# Minibinder design against a carboxypeptidase regulatory-like domain-containing protein from Pirellulaceae

Target sequence: MKLKTKPLIRWWISGGLWLAAMMLSGCGSQAETAHIRGRVSLNGAPRAGVEVTFWNEGESEQFLFSTATDADGAFEVQNIALGGVRQCVVTFSKPALKNGQDLPTDVKSSEIDAIDLAPAILRDPKKSPVKTTVPTDDFQYDITSSKS

Starting binder: DERAYYISFFKNNPDSKRRYYYFYFRYAEDEDDEELREAYERFKRAYDEYRRAIRRSGGSEDDLDRLQELYVRFFRRYFRLRRLVFERLERRR

This is the structural model for those sequences.
Amino acid sequence: MKLKTKPLIRWWISGGLWLAAMMLSGCGSQAETAHIRGRVSLNGAPRAGVEVTFWNEGESEQFLFSTATDADGAFEVQNIALGGVRQCVVTFSKPALKNGQDLPTDVKSSEIDAIDLAPAILRDPKKSPVKTTVPTDDFQYDITSSKS
Amino acid sequence: DERAYYISFFKNNPDSKRRYYYFYFRYAEDEDDEELREAYERFKRAYDEYRRAIRRSGGSEDDLDRLQELYVRFFRRYFRLRRLVFERLERRR
């Protein structure tokens, strides 16, 4: 399977094959399974719920995919067909309270004074200095807020 | 499962309902702001279209091309909504 006129993100493949969820059928498109794994920390500590977005380098508006960190600050994307190695810019976003704590779940969102813990430069694919190649098994980045 | 990759945005993660993605959606629902409301409605339509396409997909190449297009589209709408929410929050300060 392929994306003819789009950036070369292919979805499938490997032992975690596409399937009976009726969205995709595993047949002969054996585009190499690609895994993307990484961790994100905030001021040196793992942080859950960090949005991690990958963009084609050199095309600042070419969105590829986005994921989020788990409780250990880890993310993993499996069975992605990239069509080979991709040069990426990476951006981050993490909504939180001003004191850095997670957003409450029992209060109206309009009553929550939220900030984005990621510095502005890291939120913009045109400005972010964070680059990587994908696939990768060991992406790591520490988001340093303005005060340590 | 490649389809799970596309669905993971709203997978069974309580944080995605309130602290991750749903914070922005709920903020837009709560505010009396036309630009914000329009942005949320555009995202919601794009996301609903993606969900319908997921349910109806038979796994053909044409289905996957369409799913990719819809995936990119609703994320673009999501990024705009997120930006507008934070602009409103910053103005309030």
């Amino acid at each position: 399977m392929k994306l003819k006129t789009k950036p070369l993100i292919r979805w499938w493949i490997s032992g975690g094959l596409w399937l009976a969820a009726m969205m995709l059928s595993g047949c002969g498109s054996q585009a190499e399974t690609a895994h993307i794994r990484g961790r994100v920390s905030l001021n040196g500590a793992p942080r859950a719920g960090v949005e991690v977005t990958f963009w084609n380098e050199g095309e600042s508006e070419q969105f590829l995919f986005s994921t989020a960190t788990d409780a250990d600050g880890a993310f993993e994307v499996q069975n992605i067909a990239l069509g080979g190695v991709r040069q990426c810019v990476v951006t981050f976003s993490k909504p939180a309270l001003k004191n850095g704590q997670d957003l409450p779940t029992d209060v109206k969102s309009s009553e929550i004074d939220a900030i984005d813990l990621a510095p502005a430069i890291l939120r913009d694919p045109k400005k972010s200095p964070v680059k990587t190649t994908v696939p990768t098994d060991d992406f790591q980045y520490d988001i340093t807020s303005s005060k340590s | 499962d490649e389809r799970a990759y596309y669905i993971s945005f709203f997978k069974n993660n309580p944080d995605s309902k309130r602290r991750y993605y749903y914070f922005y959606f709920r903020y837009a629902e709560d505010e009396d702001d036309e630009e914000l409301r329009e942005a949320y409605e555009r995202f919601k339509r794009a996301y609903d279209e993606y969900r319908r396409a997921i349910r109806r997909s038979g796994g053909s190449e044409d289905d996957l091309d369409r799913l990719q297009e819809l995936y990119v589209r609703f994320f673009r709408r999501y990024f705009r909504l997120r930006r507008l929410v934070f602009e409103r929050l910053e103005r309030r300060r």

All structures and binding effects described here were computed; none was measured.

## Step 1

The binder received glutamine in place of Glu2, alanine in place of Tyr21 and lysine in place of Arg26; the predicted classification was strongly affinity-reducing. Tyr21 had grazed target Glu51, and Arg26 target Ser109. None of the new residues held a contact, and the binder sat differently. Such faint lost contacts hardly explained the drop.

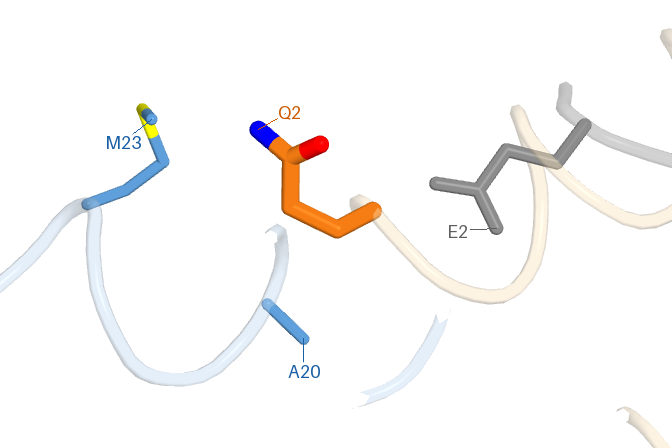
Glutamine (orange) in place of Glu2 (gray), with target Ala20 and Met23 (blue), the old binder overlaid on the new pose. Dashes in these pictures mark polar contacts in a single prediction; the text follows the consensus of the predictions, so the two can differ.

## Step 2

The variant with glycine in place of Glu2 and arginine in place of Tyr5 behaved in prediction much like the parent sequence, which was retained. Neither original residue had a stable contact. Arg5 brushed target Asn79 and Ala81, and binder Tyr20 gained a hydrogen bond to target Lys94, without evident benefit.

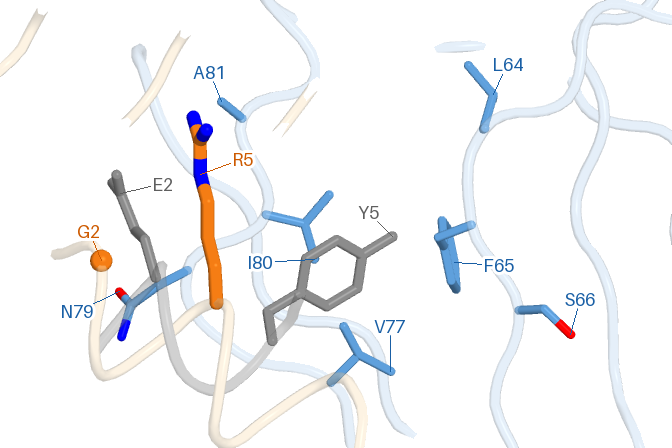
Arginine in place of Tyr5 and glycine in place of Glu2, with target Asn79, Ile80 and Ala81.

## Step 3

On this prediction, lysine in place of Arg3, leucine in place of Arg18 and tryptophan in place of Phe79 would make binding much weaker. Only position 79 touched the target: phenylalanine lay against Trp55 and Phe63, whereas tryptophan kept Trp55 alone. The larger ring may have fitted this aromatic patch poorly, though its effect was not isolated.

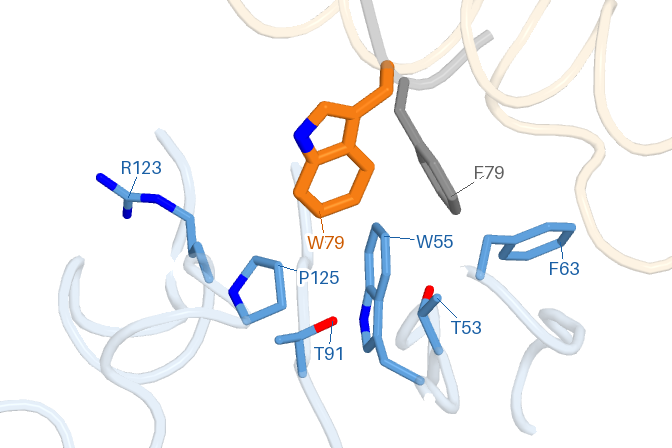
Tryptophan in place of Phe79, with target Thr53, Trp55 and Phe63.

## Step 4

Leucine in place of Arg82, with isoleucine in place of Leu89, was computed to be strongly affinity-reducing. Arg82 had formed a salt bridge with target Glu51 and a hydrogen bond with Ser93, neither possible for a leucine side chain. Leu89 had rested on target Ala114. The variant could not be placed reliably, leaving its contacts unknown.

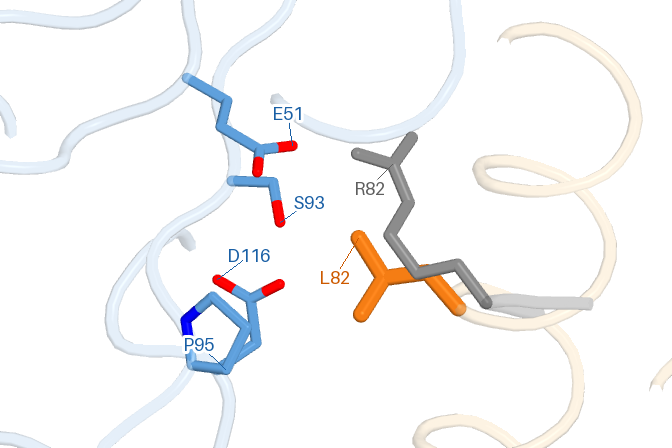
Leucine in place of Arg82, with target Glu51 and Ser93.

## Step 5

With leucine in place of Phe79 and glutamate in place of Arg92, the modelled binder was severely compromised. Leu79 still reached target Trp55 and Phe63, but Glu92 lost arginine's glancing contacts, and binder Arg93 lost its salt bridge to target Asp113. Removing an aromatic ring or adding negative charge near that aspartate could have been responsible.

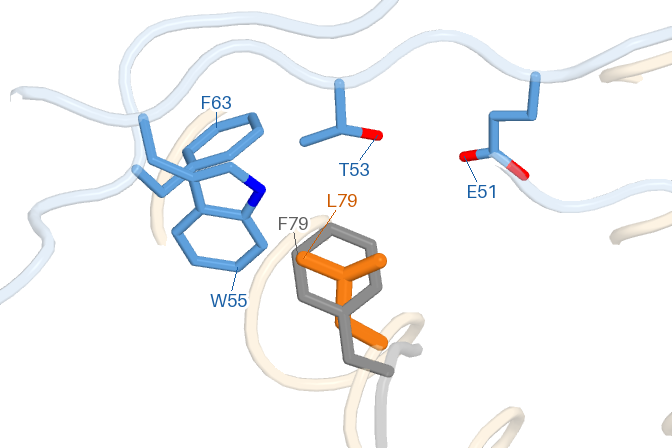
Leucine in place of Phe79, with target Trp55 and Phe63.

## Step 6

Leucine in place of Tyr5, alanine in place of Arg19 and glutamine in place of Tyr21 were predicted to make binding much weaker. Arg19 had touched target Thr105 and paired with Asp102; Ala19 met Pro95 instead, in a different pose. Leu5 skimmed target Ile80, and Gln21 lost a faint contact with target Glu51. The missing salt bridge was one possible cause.

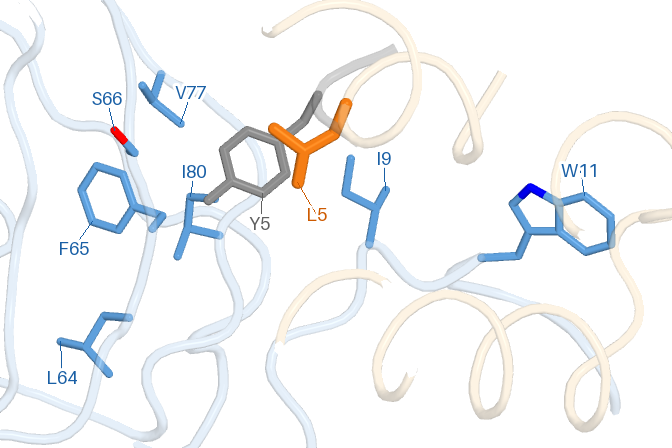
Leucine in place of Tyr5, with target Phe65, Val77 and Ile80.

## Step 7

The mutant had isoleucine in place of Phe23 and methionine in place of Tyr71; its predicted class was strongly affinity-reducing. Phe23 had nestled among target Leu103, Ser109, Ile112 and Ala114. Tyr71 had lain against target Phe63 and Phe65 and hydrogen-bonded to the Ser66 backbone. Either ring may have mattered, but no dependable pose emerged.

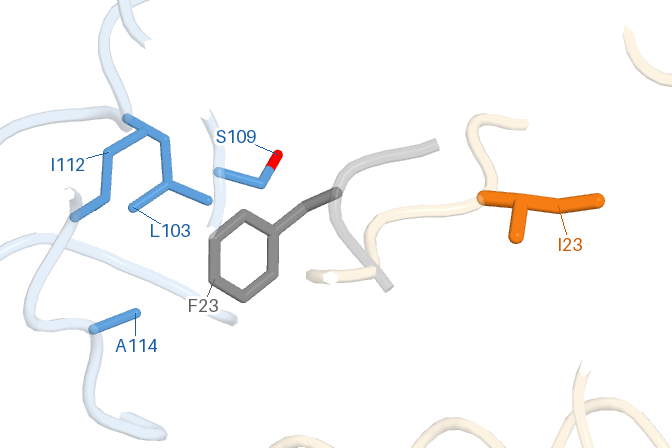
Isoleucine in place of Phe23, overlaid on the earlier pose, with target Leu103, Ser109, Ile112 and Ala114.

## Step 8

The variant with alanine in place of Tyr5 and glutamine in place of Tyr6 behaved as an improved binder in prediction and became the parent sequence. Neither tyrosine had held a contact. Ala5 lightly touched target Asn79, and Gln6 target Ala31 and Thr33. Binder Lys17, Tyr21 and Glu31 settled against target Ala68, Glu51 and Ser110, respectively, suggesting that smaller side chains let helix 1 seat better.

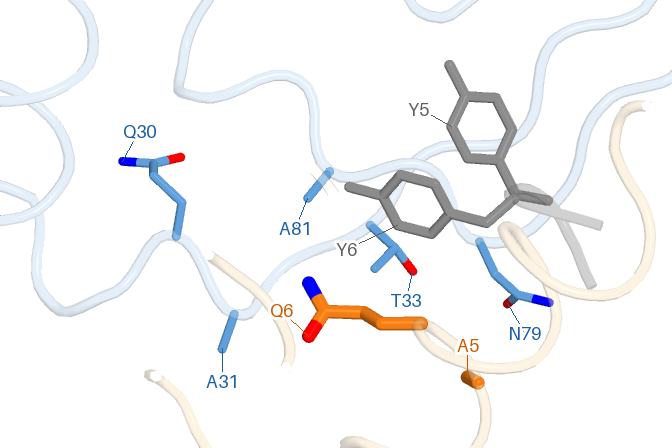
Alanine in place of Tyr5 and glutamine in place of Tyr6, with target Ala31, Thr33 and Asn79, the old binder overlaid on the new pose.

## Step 9

On this prediction, tryptophan in place of Phe9, glutamine in place of Arg76 and phenylalanine in place of Arg93 would weaken binding. Phe9 had packed against target Val77, Asn79 and Ile80; Trp9, perhaps too bulky, held no contact. Phe93 leaned on target Lys98 but gave up the Asp113 salt bridge and Ala114 backbone hydrogen bond. Position 76 lost only a marginal contact.

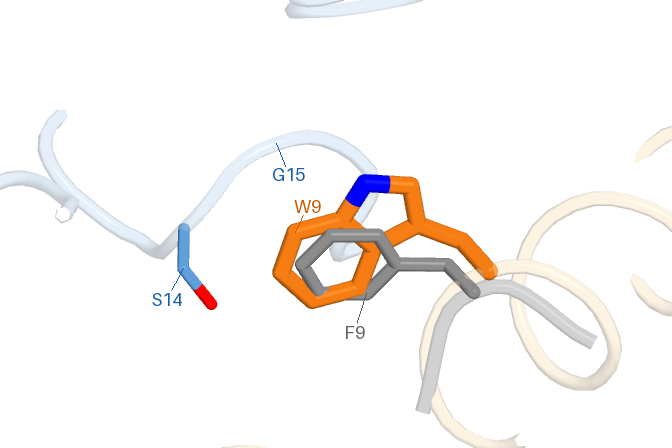
Tryptophan in place of Phe9, with target Ser14 and Gly15, the old binder overlaid on the new pose.

## Step 10

Alanine in place of Ser16, glutamine in place of Lys17 and lysine in place of Arg82 were together predicted to be affinity-enhancing, and entered the parent sequence. Unlike serine, Ala16 packed against target Thr67 and Ala68. Gln17 exchanged lysine's hydrogen bond to target Thr67 for bonds to Glu51 and Ser66. Lys82 preserved the salt bridge to target Glu51 and the bond to Ser93. A closer fit along these strands plausibly helped, though no replacement was tested alone.

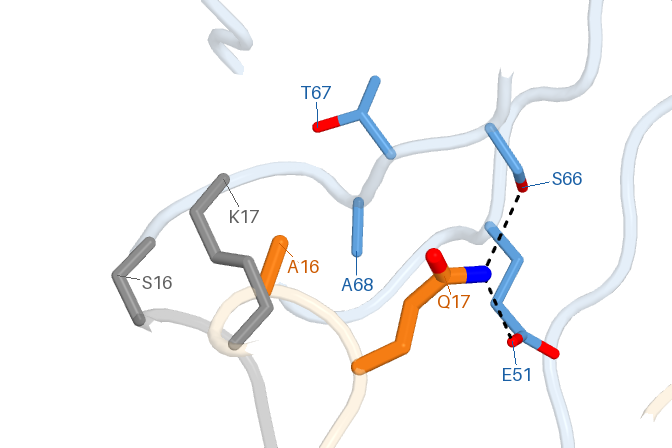
Glutamine in place of Lys17 and alanine in place of Ser16, with target Glu51, Ser66, Thr67 and Ala68.

## Step 11

The variant with proline in place of Glu2 and glutamate in place of Asp30 was modelled as a badly compromised binder. In this parent sequence, Glu2 touched target Glu32 and hydrogen-bonded to Thr33; proline did neither. Glu30 stayed on target Lys108 and Ser110 and added backbone bonds, while binder Asn13 and Ala16 lost contacts. Glu2, replaceable in step 2, may have become important once it reached the target.

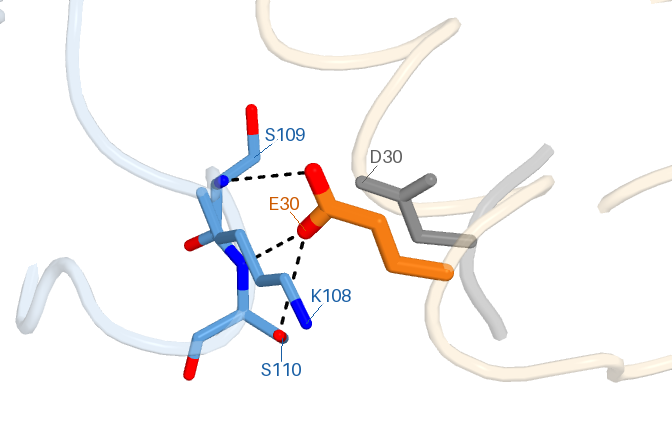
Glutamate in place of Asp30, with target Lys108, Ser109 and Ser110.

## Step 12

Tyrosine in place of Ser8, methionine in place of Phe9 and lysine in place of Arg19 made predicted binding weaker. Met9 kept phenylalanine's partners, but Tyr8 lost serine's hydrogen bond to target Asn79, and Lys19 sat near target Lys94. The missing bond and charge repulsion were both plausible costs.

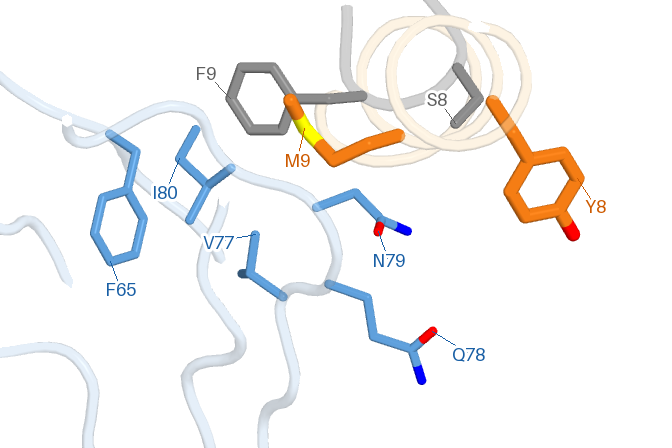
Methionine in place of Phe9 and tyrosine in place of Ser8, with target Val77, Asn79 and Ile80.

## Step 13

The replacements were tyrosine in place of Arg3 and glutamine in place of Phe9; the computed classification was affinity-reducing. Position 3 stayed off the interface. Gln9 kept target Asn79 and bonded to the Ala81 backbone but left Val77 and Ile80, suggesting that a polar amide could not make up for hydrophobic packing.

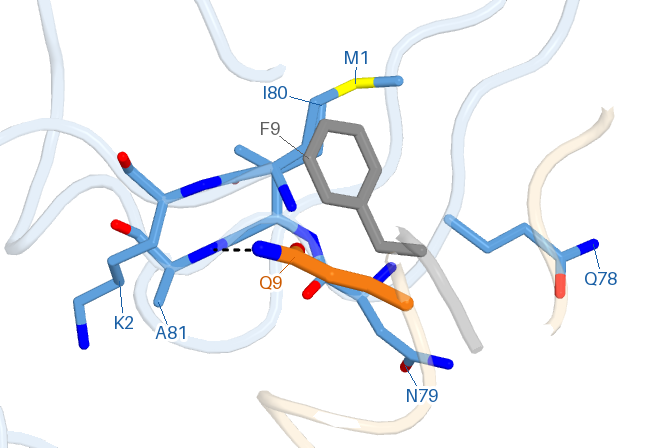
Glutamine in place of Phe9, with target Asn79, Ile80 and Ala81, the old binder overlaid on the new pose.

## Step 14

With lysine in place of Tyr20 and tyrosine in place of Gln68, the variant behaved as a compromised binder in prediction. Tyr20 had covered target Gly49, Glu51 and Pro95, hydrogen-bonding to Lys94 and the Gly49 backbone. Flexible lysine kept none of this, and Tyr68's new bond to the backbone of target Leu64 apparently did not compensate.

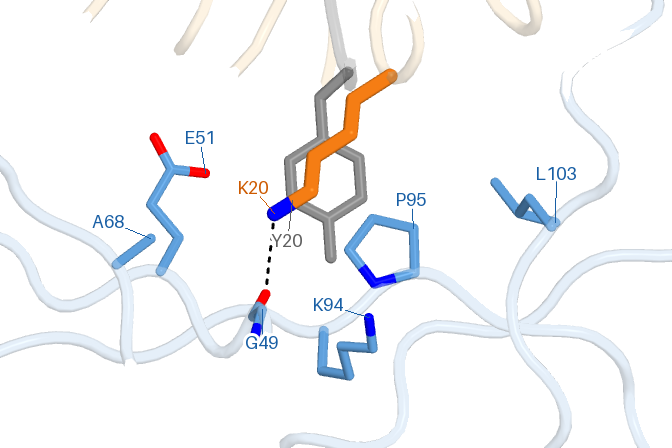
Lysine in place of Tyr20, with target Gly49, Glu51, Lys94 and Pro95.

## Step 15

On this prediction, leucine in place of Phe10 and methionine in place of Phe86 would make binding far weaker. Met86 retained target Pro95, Ala114 and Ile115 but lost Asp116. Position 10 had no stable contact either way, yet binder Gln6, Phe9 and Ala16 lost some packing, so an indirect effect on helix 1 was possible.

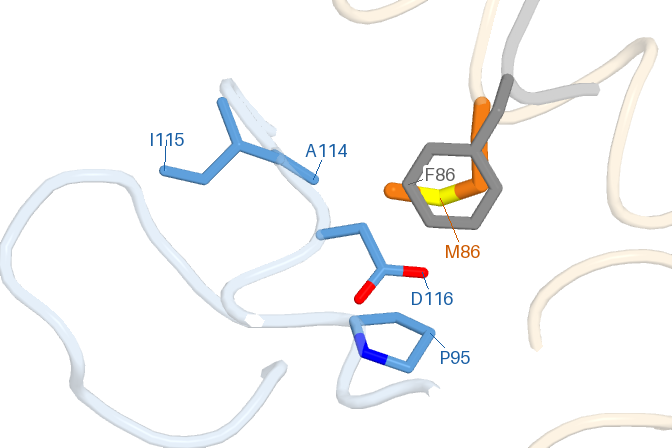
Methionine in place of Phe86, with target Pro95, Ala114, Ile115 and Asp116.

## Step 16

Glutamate in place of Asp30, with methionine in place of Phe86, was predicted to be affinity-reducing. Glu30 added backbone bonds to target Ser109 and Ser110, but Met86 kept only target Ile115, suggesting that a flat ring covered this surface better. The loss was smaller than in steps 11 and 15, hinting that Pro2 and Leu10 had contributed there.

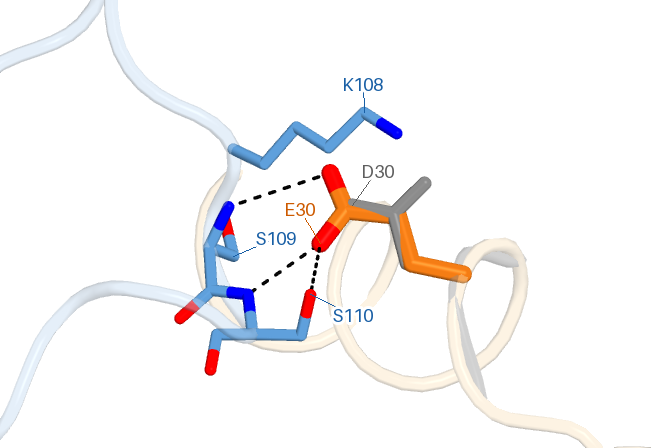
Glutamate in place of Asp30, with target Lys108, Ser109 and Ser110, the old binder overlaid on the new pose.

## Final design and target preferences

The best design came from step 10, carried the replacements of steps 8 and 10, and was predicted to bind far better than the start.

Final binder: DERAAQISFFKNNPDAQRRYYYFYFRYAEDEDDEELREAYERFKRAYDEYRRAIRRSGGSEDDLDRLQELYVRFFRRYFRLKRLVFERLERRR

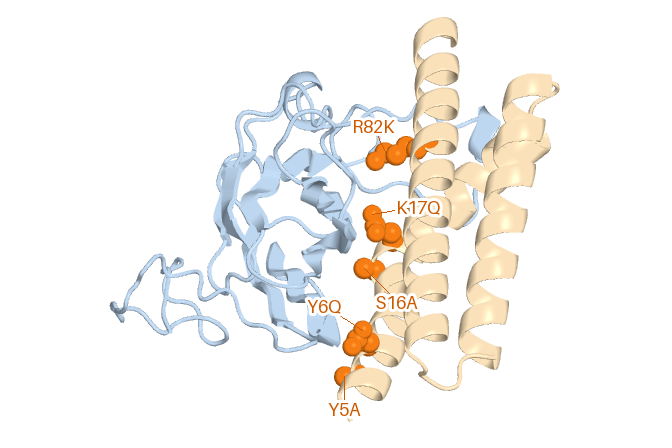
The final complex, with the target pale blue, the binder pale orange and side chains differing from the start as orange spheres.

The predictions favored aromatic binder residues on two helices. In helix 1, Phe9 met target Val77 and Ile80, Tyr20 met Gly49 and Pro95, and Phe23 met Leu103 and Ile112. In helix 3, Tyr71, Phe75 and Phe79 gathered around target Phe63, and Phe86 covered Pro95 and Ile115.

They also favored a positive residue at binder position 82 facing target Glu51, Arg93 facing target Asp113, and hydrogen bonds from binder Glu2 and Ser8. Both gains brought alanine and glutamine into helix 1, at positions 5 and 6, then 16 and 17.

The predictions argued against resizing the contacting rings or making them polar, removing salt bridges, and adding positive charge near target Lys94. Since every step combined replacements, these preferences for individual positions remained inferences.